# Greasy Pocket, Acidic Rim: Tuning a Nanobody Against RimM

The target is RimM, a bacterial ribosome maturation factor, here from Micrococcaceae. The binder is a nanobody, a single antibody domain that reaches its target mainly through three loops, CDR1, CDR2 and CDR3. Residues are numbered sequentially along each chain shown.

Target sequence: MRLQVARIGKPHGIRGEVTVQVLTDVPDDRFAPGEVLHVIDGPVKTLTVTKSRWNKTILLVDFAEIKDRNMAETFRQAHLEIEVTGEEESASDEWYEHELLDLKVIHDGKQVGVITALRTNPAQDLLVFKDLNGEEVYLPFVDEFVPDVDPEAGTVTITPPAGLLELNQGEEEK

Starting nanobody: QVQLVESGGGLVQAGGSLRLSCAASGSISSFLMTGWYRQAPGKQRELVAAINIHGRIYYADSVKGRFTLSRDNAKNTVYLQMNSLKPEDTAVYYCNVLLYGLYWGQGTQVTVSS

Folding the sequences together gives this model.
């Protein structure tokens, strides 16, 4: 099971240090020296943290495999993931896609759909579910819209913006 | 941050027509939902019409057949054509988009006289 922990930004300096957009609530643990991260959409499979530091609100990370600025540029926009076990996953505060799949989506006490995906993008994670008519609904995965996730009950409770659910019953744009 | 600017409101006699426009600072084809809400004095804000990222359009029952929502992706503008207007349609009309959260315009007044 893999968890997203960062997206690589721009090179910093000439030695291969990079900025990262942090996607984890425990960055000091995930980017500690010696940690090995999986690379998605990058030129190599893994990166090994040699050190990390904060520059104000920006996390800067030095990786053993990235030796200079030119190489660092090839990782721009790549995503970093870690491998976790089932036990570690169970102890996490974050929700992962496999924990959400097939959960019943509840709105106002009634089932309105079933979770089919968690879509990650640079700006916002999206909860994806199929409504009772088989149409896809995209919902920003934030507390305002998703106040409760209960895997034991098999449910995700949503408070979507007015209109979002009704739109799949609407007319096609001409 | 998304900026929304509504225009096209005004005073019209019952049976008349108005066309509302909402210009967005971002690409409207990427919004999860774009639409129009209205709020009459002393009432709660209500959904009038909306379009989702898949191109599906919803209309409130009270406006169905009279109002038409459309968009021009090249101009990043959403339109609400309001025909056969009634005094009950009098309200402030707000453009709204869903992207990272909900974003609202400042509103435009529509007043329908009998």
């Amino acid at each position: 099971m893999r968890l997203q922990v960062a997206r690589i930004g721009k090179p910093h300096g000439i030695r291969g240090e990079v900025t990262v957009q942090v996607l984890t609530d425990v960055p000091d643990d995930r980017f500690a020296p010696g940690e090995v991260l999986h690379v998605i959409d990058g030129p190599v499979k893994t990166l090994t943290v040699t050190k990390s530091r904060w520059n104000k609100t920006i996390l800067l990370v030095d990786f053993a495999e990235i030796k200079d600025r030119n190489m660092a540029e090839t990782f721009r926009q790549a995503h970093l993931e870690i491998e976790v076990t089932g036990e570690e996953e169970s102890a996490s505060d974050e929700w992962y896609e496999h924990e959400l799949l097939d959960l019943k989506v509840i709105h106002d006490g009634k089932q309105v759909g079933v979770i089919t995906a968690l879509r990650t993008n640079p700006a916002q994670d999206l909860l994806v579910f199929k409504d009772l008519n088989g149409e896809e609904v995209y919902l920003p995965f934030v507390d305002e819209f998703v106040p409760d996730v209960d895997p034991e009950a098999g449910t995700v409770t949503i408070t979507p913006p007015a209109g979002l659910l009704e739109l799949n019953q609407g007319e096609e744009e001409k | 941050q998304v900026q929304l600017v509504e225009s096209g409101g005004g005073l019209v006699q019952a049976g008349g027509s108005l066309r509302l426009s909402c210009a967005a600072s971002g690409s409207i084809s990427s919004f999860l939902m774009t639409g129009w809400y209205r709020q009459a004095p002393g009432k709660q804000r209500e959904l009038v019409a909306a379009i989702n990222i898949h191109g599906r359009i919803y209309y409130a029952d009270s406006v169905k057949g009279r109002f038409t929502l459309s968009r021009d992706n090249a101009k990043n503008t959403v339109y609400l054509q309001m025909n056969s207007l009634k005094p009950e349609d009098t309200a402030v009309y707000y453009c709204n988009v869903l992207l990272y959260g909900l974003y609202w315009g400042q509103g435009t007044q529509v007043t329908v006289s009998s």

The site poses a two-part chemical problem. One part is greasy: the target's L126, Y138, P140, F145, P161, L164 and L167 offer hydrophobic surface. The other is acidic, with E171, E172 and E173 in a row and E135 and E166 nearby. A binder must bury oily side chains against the first and satisfy charge and polarity on the second.

Every structure and every outcome below is computed by a prediction model; nobody has measured binding. Each variant is compared with the baseline, the best design so far.

## 1. G55R

Variant: G55R, in CDR2. Predicted classification: affinity-enhancing. G55 pairs backbone to backbone with the target's E173, and R55 keeps that hydrogen bond. Nearby, the binder's I53 now packs against the target's Y138. A likely reason for the gain is charge: arginine brings a positive group to an acidic stretch. G55R is carried forward into the baseline.

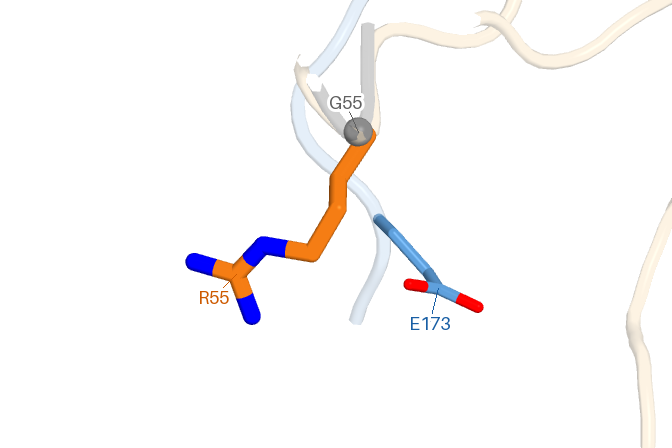
Close-up of G55R beside the target's E173, with the old side chain in gray, the new one in orange and the target in blue. Here and below, any dashes link polar atoms that lie close in one sampled model; only those that persist from model to model count as bonds in the text.

## 2. L98F

Here L98F, in CDR3, is predicted to lower binding. In the baseline, L98 sits in the greasy part of the site, against the target's P140, F145, P161 and L164. The model cannot place F98 there reliably. Phenylalanine is just as oily but larger and flat, so the problem may be one of shape rather than polarity. The baseline keeps L98.

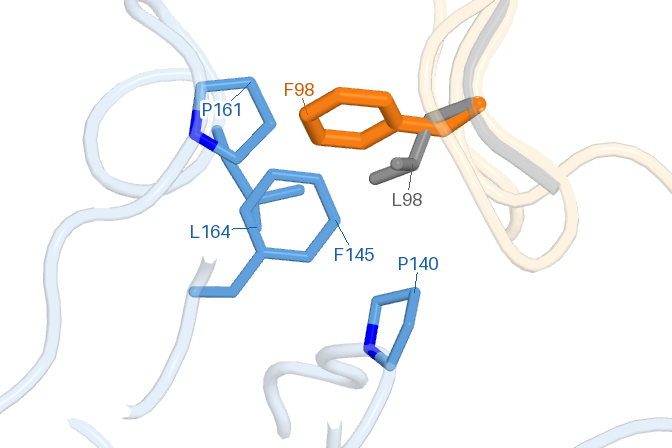
L98F laid onto the earlier design's pose, near the target's P140, F145, P161 and L164.

## 3. L99F + Y100T

Relative to the baseline, L99F + Y100T, neighbors in CDR3, seems to leave predicted complex formation unaffected. L99 only grazes the target's P140; F99 does little more, grazing Q124 as well. Y100 packs against the target's Q124, and so does T100. With so little change in contact, a level result is unsurprising. The baseline stands.

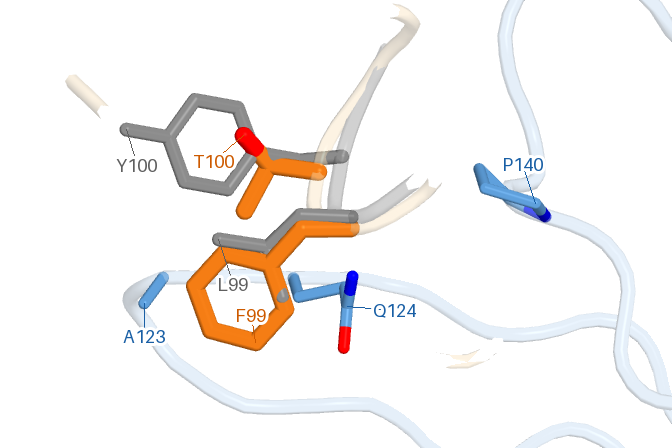
Close-up of L99F and Y100T near the target's A123, Q124 and P140.

## 4. I57W

Bottom line on I57W, in CDR2: much poorer predicted binding. I57 lies along the acidic stretch, sharing a backbone-to-backbone hydrogen bond with the target's E171 and packing against E173. W57 has no dependable placement in the model. Tryptophan is far bulkier than isoleucine, and this position probably lacks room for it. I57 remains.

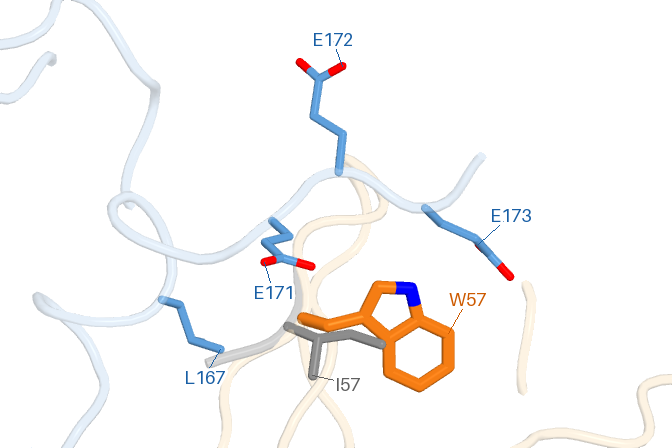
Close-up of I57W near the target's L167, E171, E172 and E173.

## 5. L32V + I57L

Introduced into this binder, L32V + I57L is a predicted setback for binding. L32, in CDR1, packs against the target's L126, Y138 and P140, while I57 makes the E171 and E173 contacts just described. Neither V32 nor L57 is placed with confidence. Both substitutions stay hydrophobic, so a mismatch of size or shape is the likelier fault, but the pair cannot say which one matters. The baseline is unchanged.

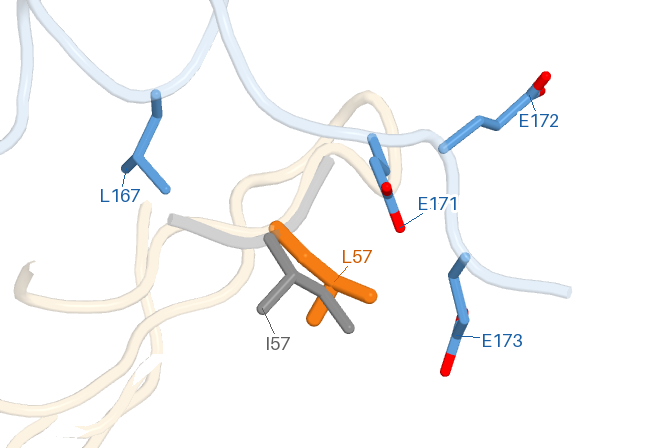
Close-up of I57L near the target's L167, E171, E172 and E173.

## 6. L98V + Y100R

With L98V + Y100R installed in CDR3, the binder is predicted to be far inferior. L98 fills the greasy area around the target's P140, F145, P161 and L164; Y100 packs against Q124. The model settles on no clear position for V98 or R100. Valine offers less oily surface than leucine, and arginine swaps an aromatic ring for a charge; either could contribute, and the blame cannot be divided. Both original residues stay.

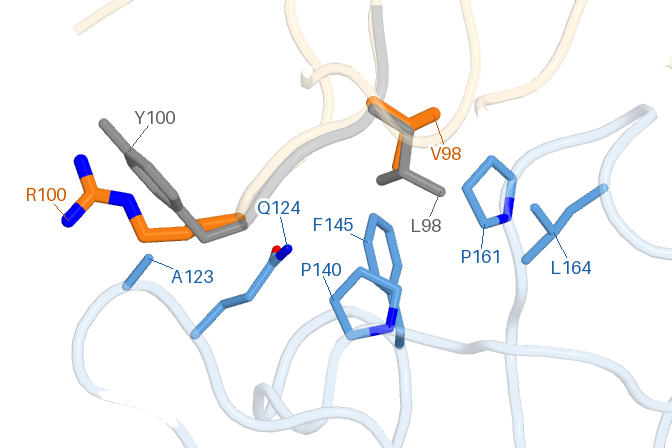
Close-up of L98V and Y100R near the target's A123, Q124, P140, F145, P161 and L164.

## 7. H54N + L102Q

Variant: H54N + L102Q, in CDR2 and CDR3. Predicted classification: affinity-enhancing. The side chain of H54 hydrogen-bonds to the backbone of the target's E136 and packs against Y138. N54 keeps the hydrogen bond, gives up the packing and gains a second hydrogen bond, to N168. L102 packs against the target's F145 and P161; Q102 holds only P161. The added polar contact may outweigh the lost packing, though the two substitutions are not separated. Both join the baseline.

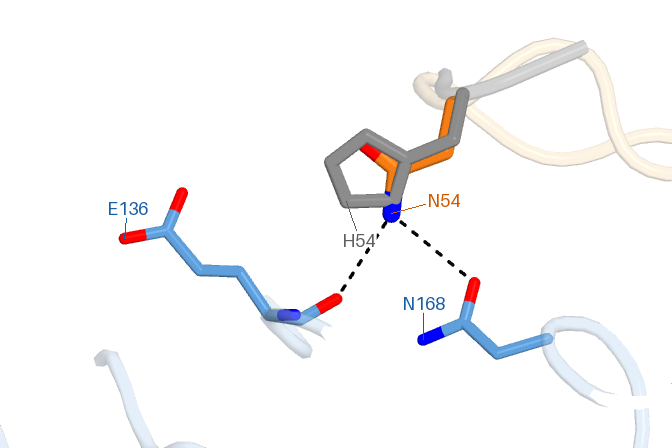
Close-up of H54N near the target's E136 and N168, with the old binder laid onto the new pose.

## 8. I53L

Here I53L, in CDR2, is predicted to keep binding steady. I53 packs against the target's Y138, whereas L53 has no lasting contact with the target. The salt bridge between the binder's R56 and the target's E135 also disappears from the model. On contacts alone a loss would be expected, so they do not explain the level result. I53 stays in the baseline.

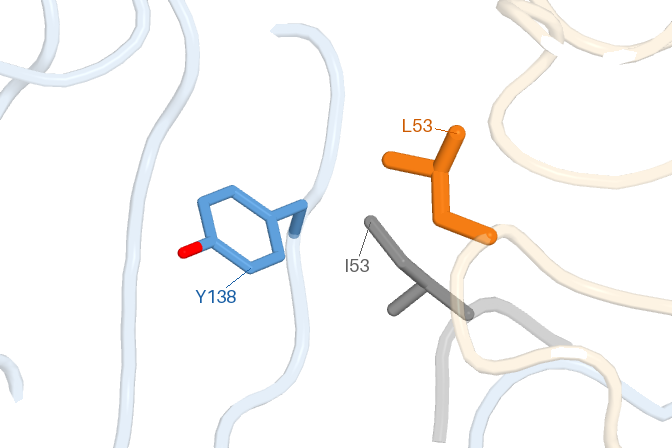
Close-up of I53L near the target's Y138.

## 9. G26H + I57T

Relative to the baseline, G26H + I57T seems to strongly disfavor predicted complex formation. Position 26, in CDR1, has no steady target contact before or after. T57 keeps the backbone pairing with the target's E171 and the packing on E173, and its side chain adds a hydrogen bond to E171's backbone. Yet the whole pose shifts, and I53 loses Y138 while N54 loses N168. Threonine is less oily than isoleucine, which may matter, but the cause is not isolated. Neither substitution is kept.

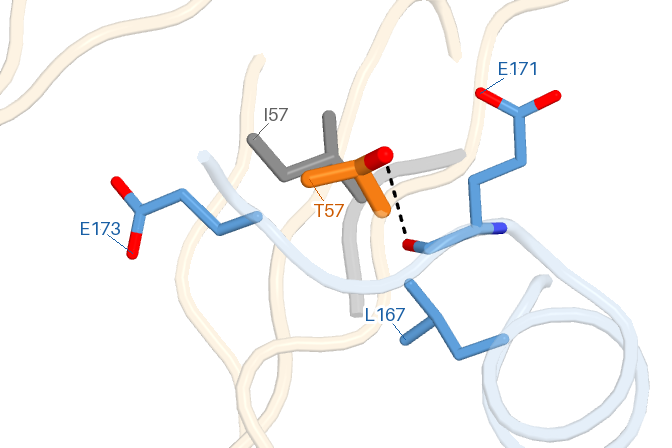
Close-up of I57T near the target's L167, E171 and E173, with the old binder laid onto the new pose.

## 10. Y58T

Bottom line on Y58T, in CDR2: predicted binding unaffected. Y58 packs against the target's E166 and L167; the smaller T58 keeps only L167. Elsewhere, N54 loses its hydrogen bond to E136's backbone and R56 its salt bridge with E135. These losses leave no mark on the outcome, and the contacts do not show why. Y58 remains.

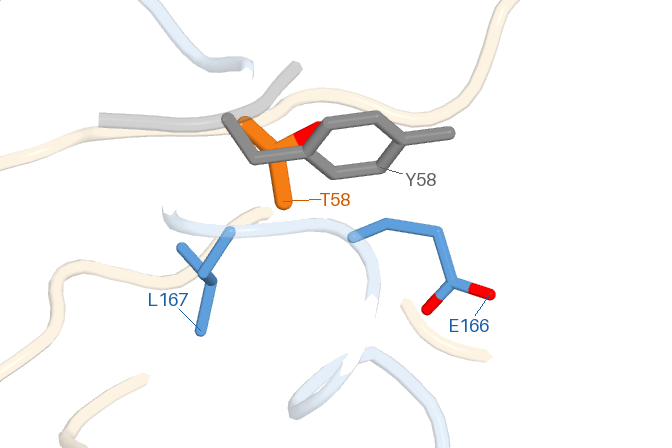
Close-up of Y58T near the target's E166 and L167.

## 11. N54Q + Q102L

Introduced into this binder, N54Q + Q102L is a predicted setback for binding. N54 hydrogen-bonds to the target's N168 and to E136's backbone; Q54 merely brushes E136, Y138 and N168. L102, the starting residue restored, packs against F145 as well as P161. I53 also loses Y138. Glutamine has the same amide group as asparagine on a longer chain, so length may be what spoils the fit at 54, although the paired change leaves this unproven. The baseline keeps N54 and Q102.

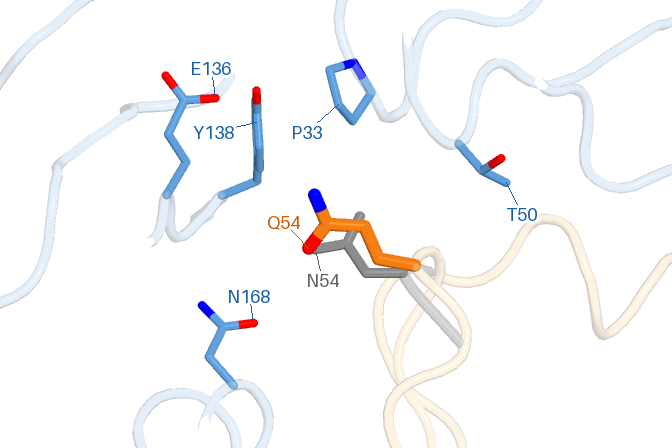
Close-up of N54Q near the target's P33, T50, E136, Y138 and N168, with the old binder laid onto the new pose.

## 12. L99D

With L99D installed in CDR3, the binder is predicted to be equivalent. L99 makes only faint contact with the target's L126 and P140, and D99 only with P140. Even a change from oily to negatively charged passes without effect, which suggests that this side chain contributes little. L99 is retained.

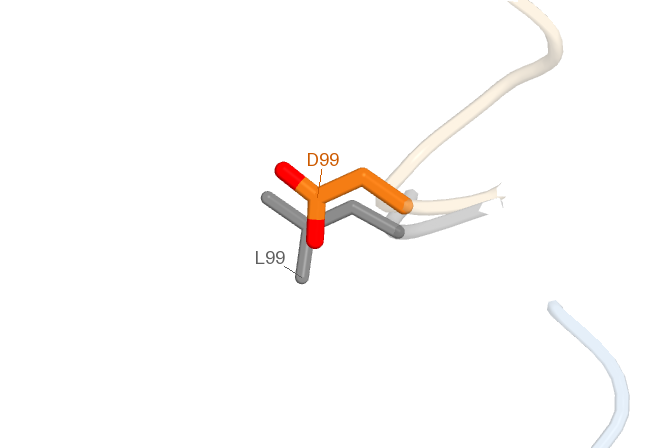
Close-up of L99D, with no target residue close enough to be drawn.

## 13. N52G

Variant: N52G, in CDR2. Predicted classification: affinity-enhancing. N52 packs against the target's L167 and hydrogen-bonds to N168; G52 just skims L167. M33 gains contact with G163 and R56 with E171, but A50 loses L167, I53 loses Y138 and N54 loses its hydrogen bond to E136's backbone. The tally does not account for the gain. Glycine's small size may let the loop settle better, but that is conjecture. N52G enters the baseline.

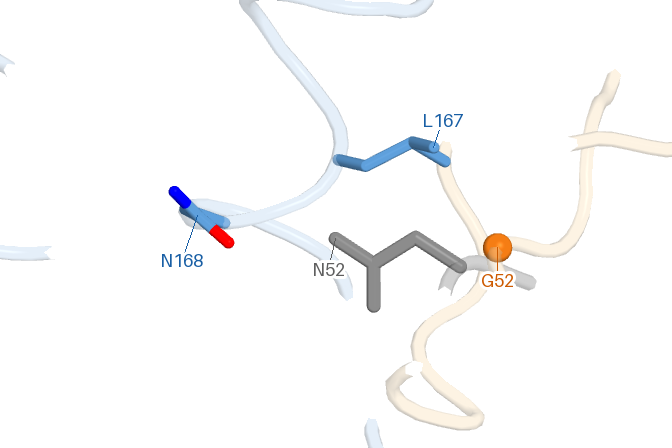
Close-up of N52G near the target's L167 and N168.

## 14. R56N + Y100F

Here R56N + Y100F is predicted to lower binding greatly. In CDR2, R56 forms a salt bridge with the target's E135, hydrogen-bonds to N168's backbone and packs against N168, G170 and E171. N56 has only glancing contacts, with L167, N168, E171 and E172. In CDR3, F100 packs on A123 and Q124 just as Y100 does. Losing arginine's positive charge is the more plausible cause, though Y100F is not cleared. The baseline is unchanged.

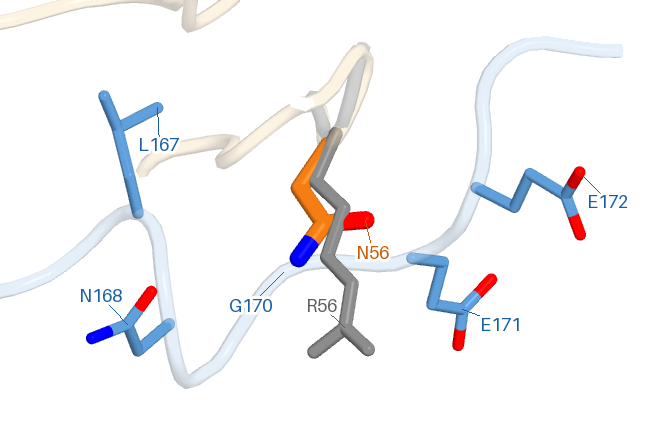
Close-up of R56N near the target's L167, N168, G170, E171 and E172, with the old binder laid onto the new pose.

## 15. R55Y + Y100E

Relative to the baseline, R55Y + Y100E seems to disfavor predicted complex formation. R55 now has both its backbone pairing and a salt bridge with the target's E173; Y55 keeps only the pairing. Y100 packs against A123 and Q124, while E100 lightly touches Q124, P140, V142 and F145. One substitution removes a useful charge and the other an aromatic ring, and their shares cannot be told apart. R55 and Y100 stay.

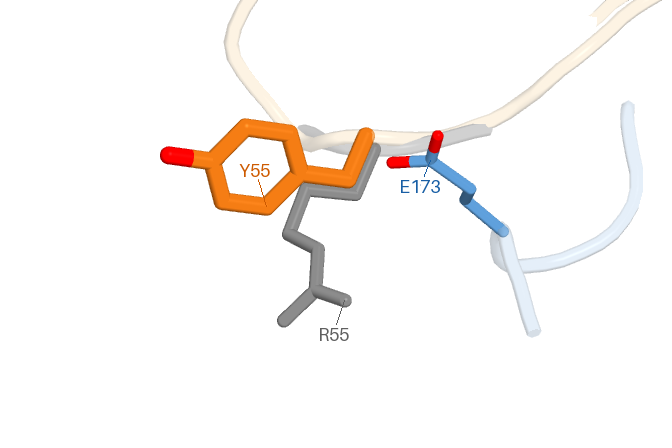
Close-up of R55Y near the target's E173.

## 16. Y58N

Bottom line on Y58N, in CDR2: predicted binding unaffected. Y58 packs against the target's E166 and L167, and N58 does the same. The unchanged contacts agree with the level outcome, and suggest that an aromatic ring is not essential here. Y58 remains for now.

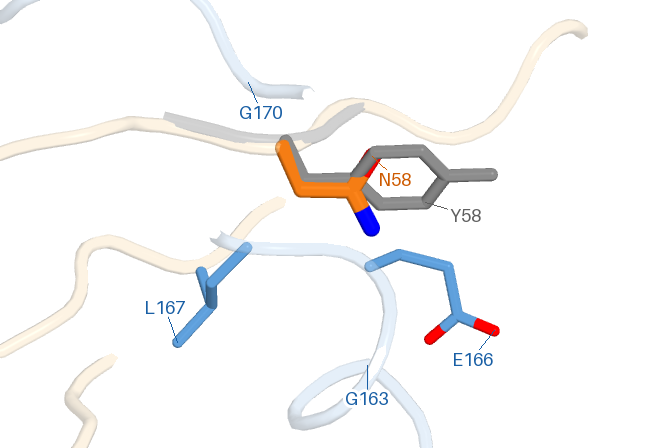
Close-up of Y58N near the target's G163, E166, L167 and G170.

## 17. Y58T

Introduced into this binder, Y58T is a predicted improvement for binding. The same substitution was neutral earlier, when position 52 was still asparagine; G52 is the only difference between the two baselines. T58 packs against the target's E166 and L167, as Y58 does, while R56 loses its packing on E171. The contacts do not reveal the source of the gain, but the two neighboring positions may depend on each other. Y58T joins the baseline.

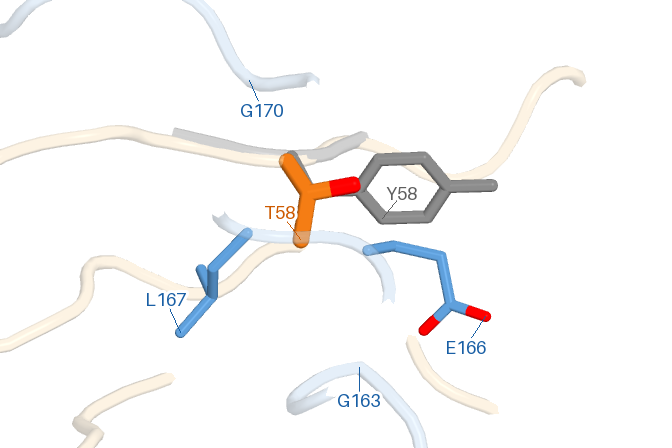
Close-up of Y58T near the target's G163, E166, L167 and G170.

## 18. L32G + R56V

With L32G + R56V installed, the binder is predicted to be far inferior. L32, in CDR1, packs against the target's P140. R56 holds the salt bridge with E135, the hydrogen bond to N168's backbone and packing on N168 and G170. Neither G32 nor V56 is placed with confidence. Glycine removes an oily side chain and valine a positive charge, so both may hurt, in unknown proportion. The baseline stands.

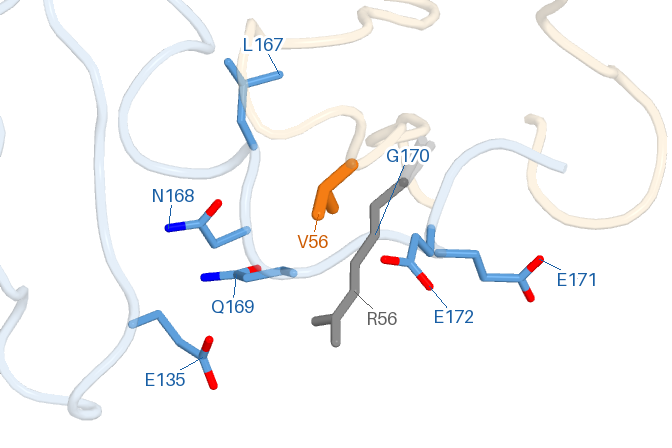
Close-up of R56V near the target's E135, L167, N168, Q169, G170, E171 and E172.

## The final design

The best design is the baseline after Y58T, carrying N52G + H54N + G55R + Y58T + L102Q. It is predicted to bind far better than the starting nanobody.

Final nanobody: QVQLVESGGGLVQAGGSLRLSCAASGSISSFLMTGWYRQAPGKQRELVAAIGINRRITYADSVKGRFTLSRDNAKNTVYLQMNSLKPEDTAVYYCNVLLYGQYWGQGTQVTVSS

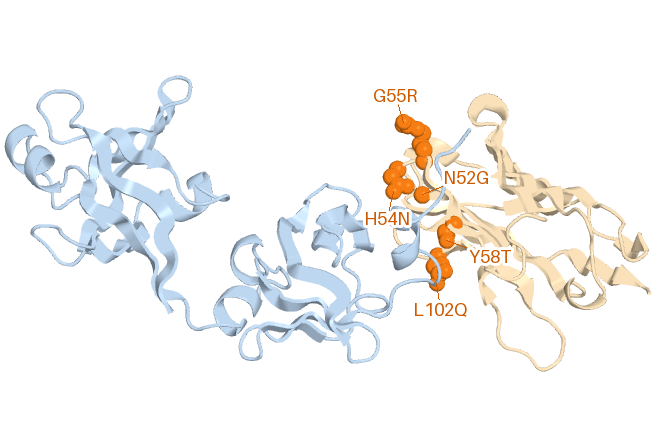
The whole final complex, target in pale blue and binder in pale orange, with the side chains that differ from the start shown as orange spheres.

## What this target wants from a binder

The predictions favor a binder that treats the two halves of the site differently. Against the greasy half, leucine at 98 is the anchor: phenylalanine does worse, and valine fails in a pair. Leucine at 32 also looks worth keeping, though its replacements were only tried alongside others.

Along the acidic half, the predictions favor arginine at 55 and 56, facing E173 and E135. Losing either coincides with a loss, always in a pair. Isoleucine suits 57: tryptophan is clearly disfavored, while leucine and threonine appear only in losing pairs. Asparagine at 54 offers compact polarity near N168, but its benefit is never separated from that of glutamine at 102.

Small residues are favored at 52 and 58, with threonine at 58 helping only once glycine is at 52. Position 99 tolerates wide variation. At 100 the evidence is mixed: threonine is tolerated, while arginine and glutamate occur only in losing pairs, so tyrosine is the cautious choice. Above all, avoid bulk at 57, a reshaped side chain at 98 and the loss of positive charge opposite the target's glutamates.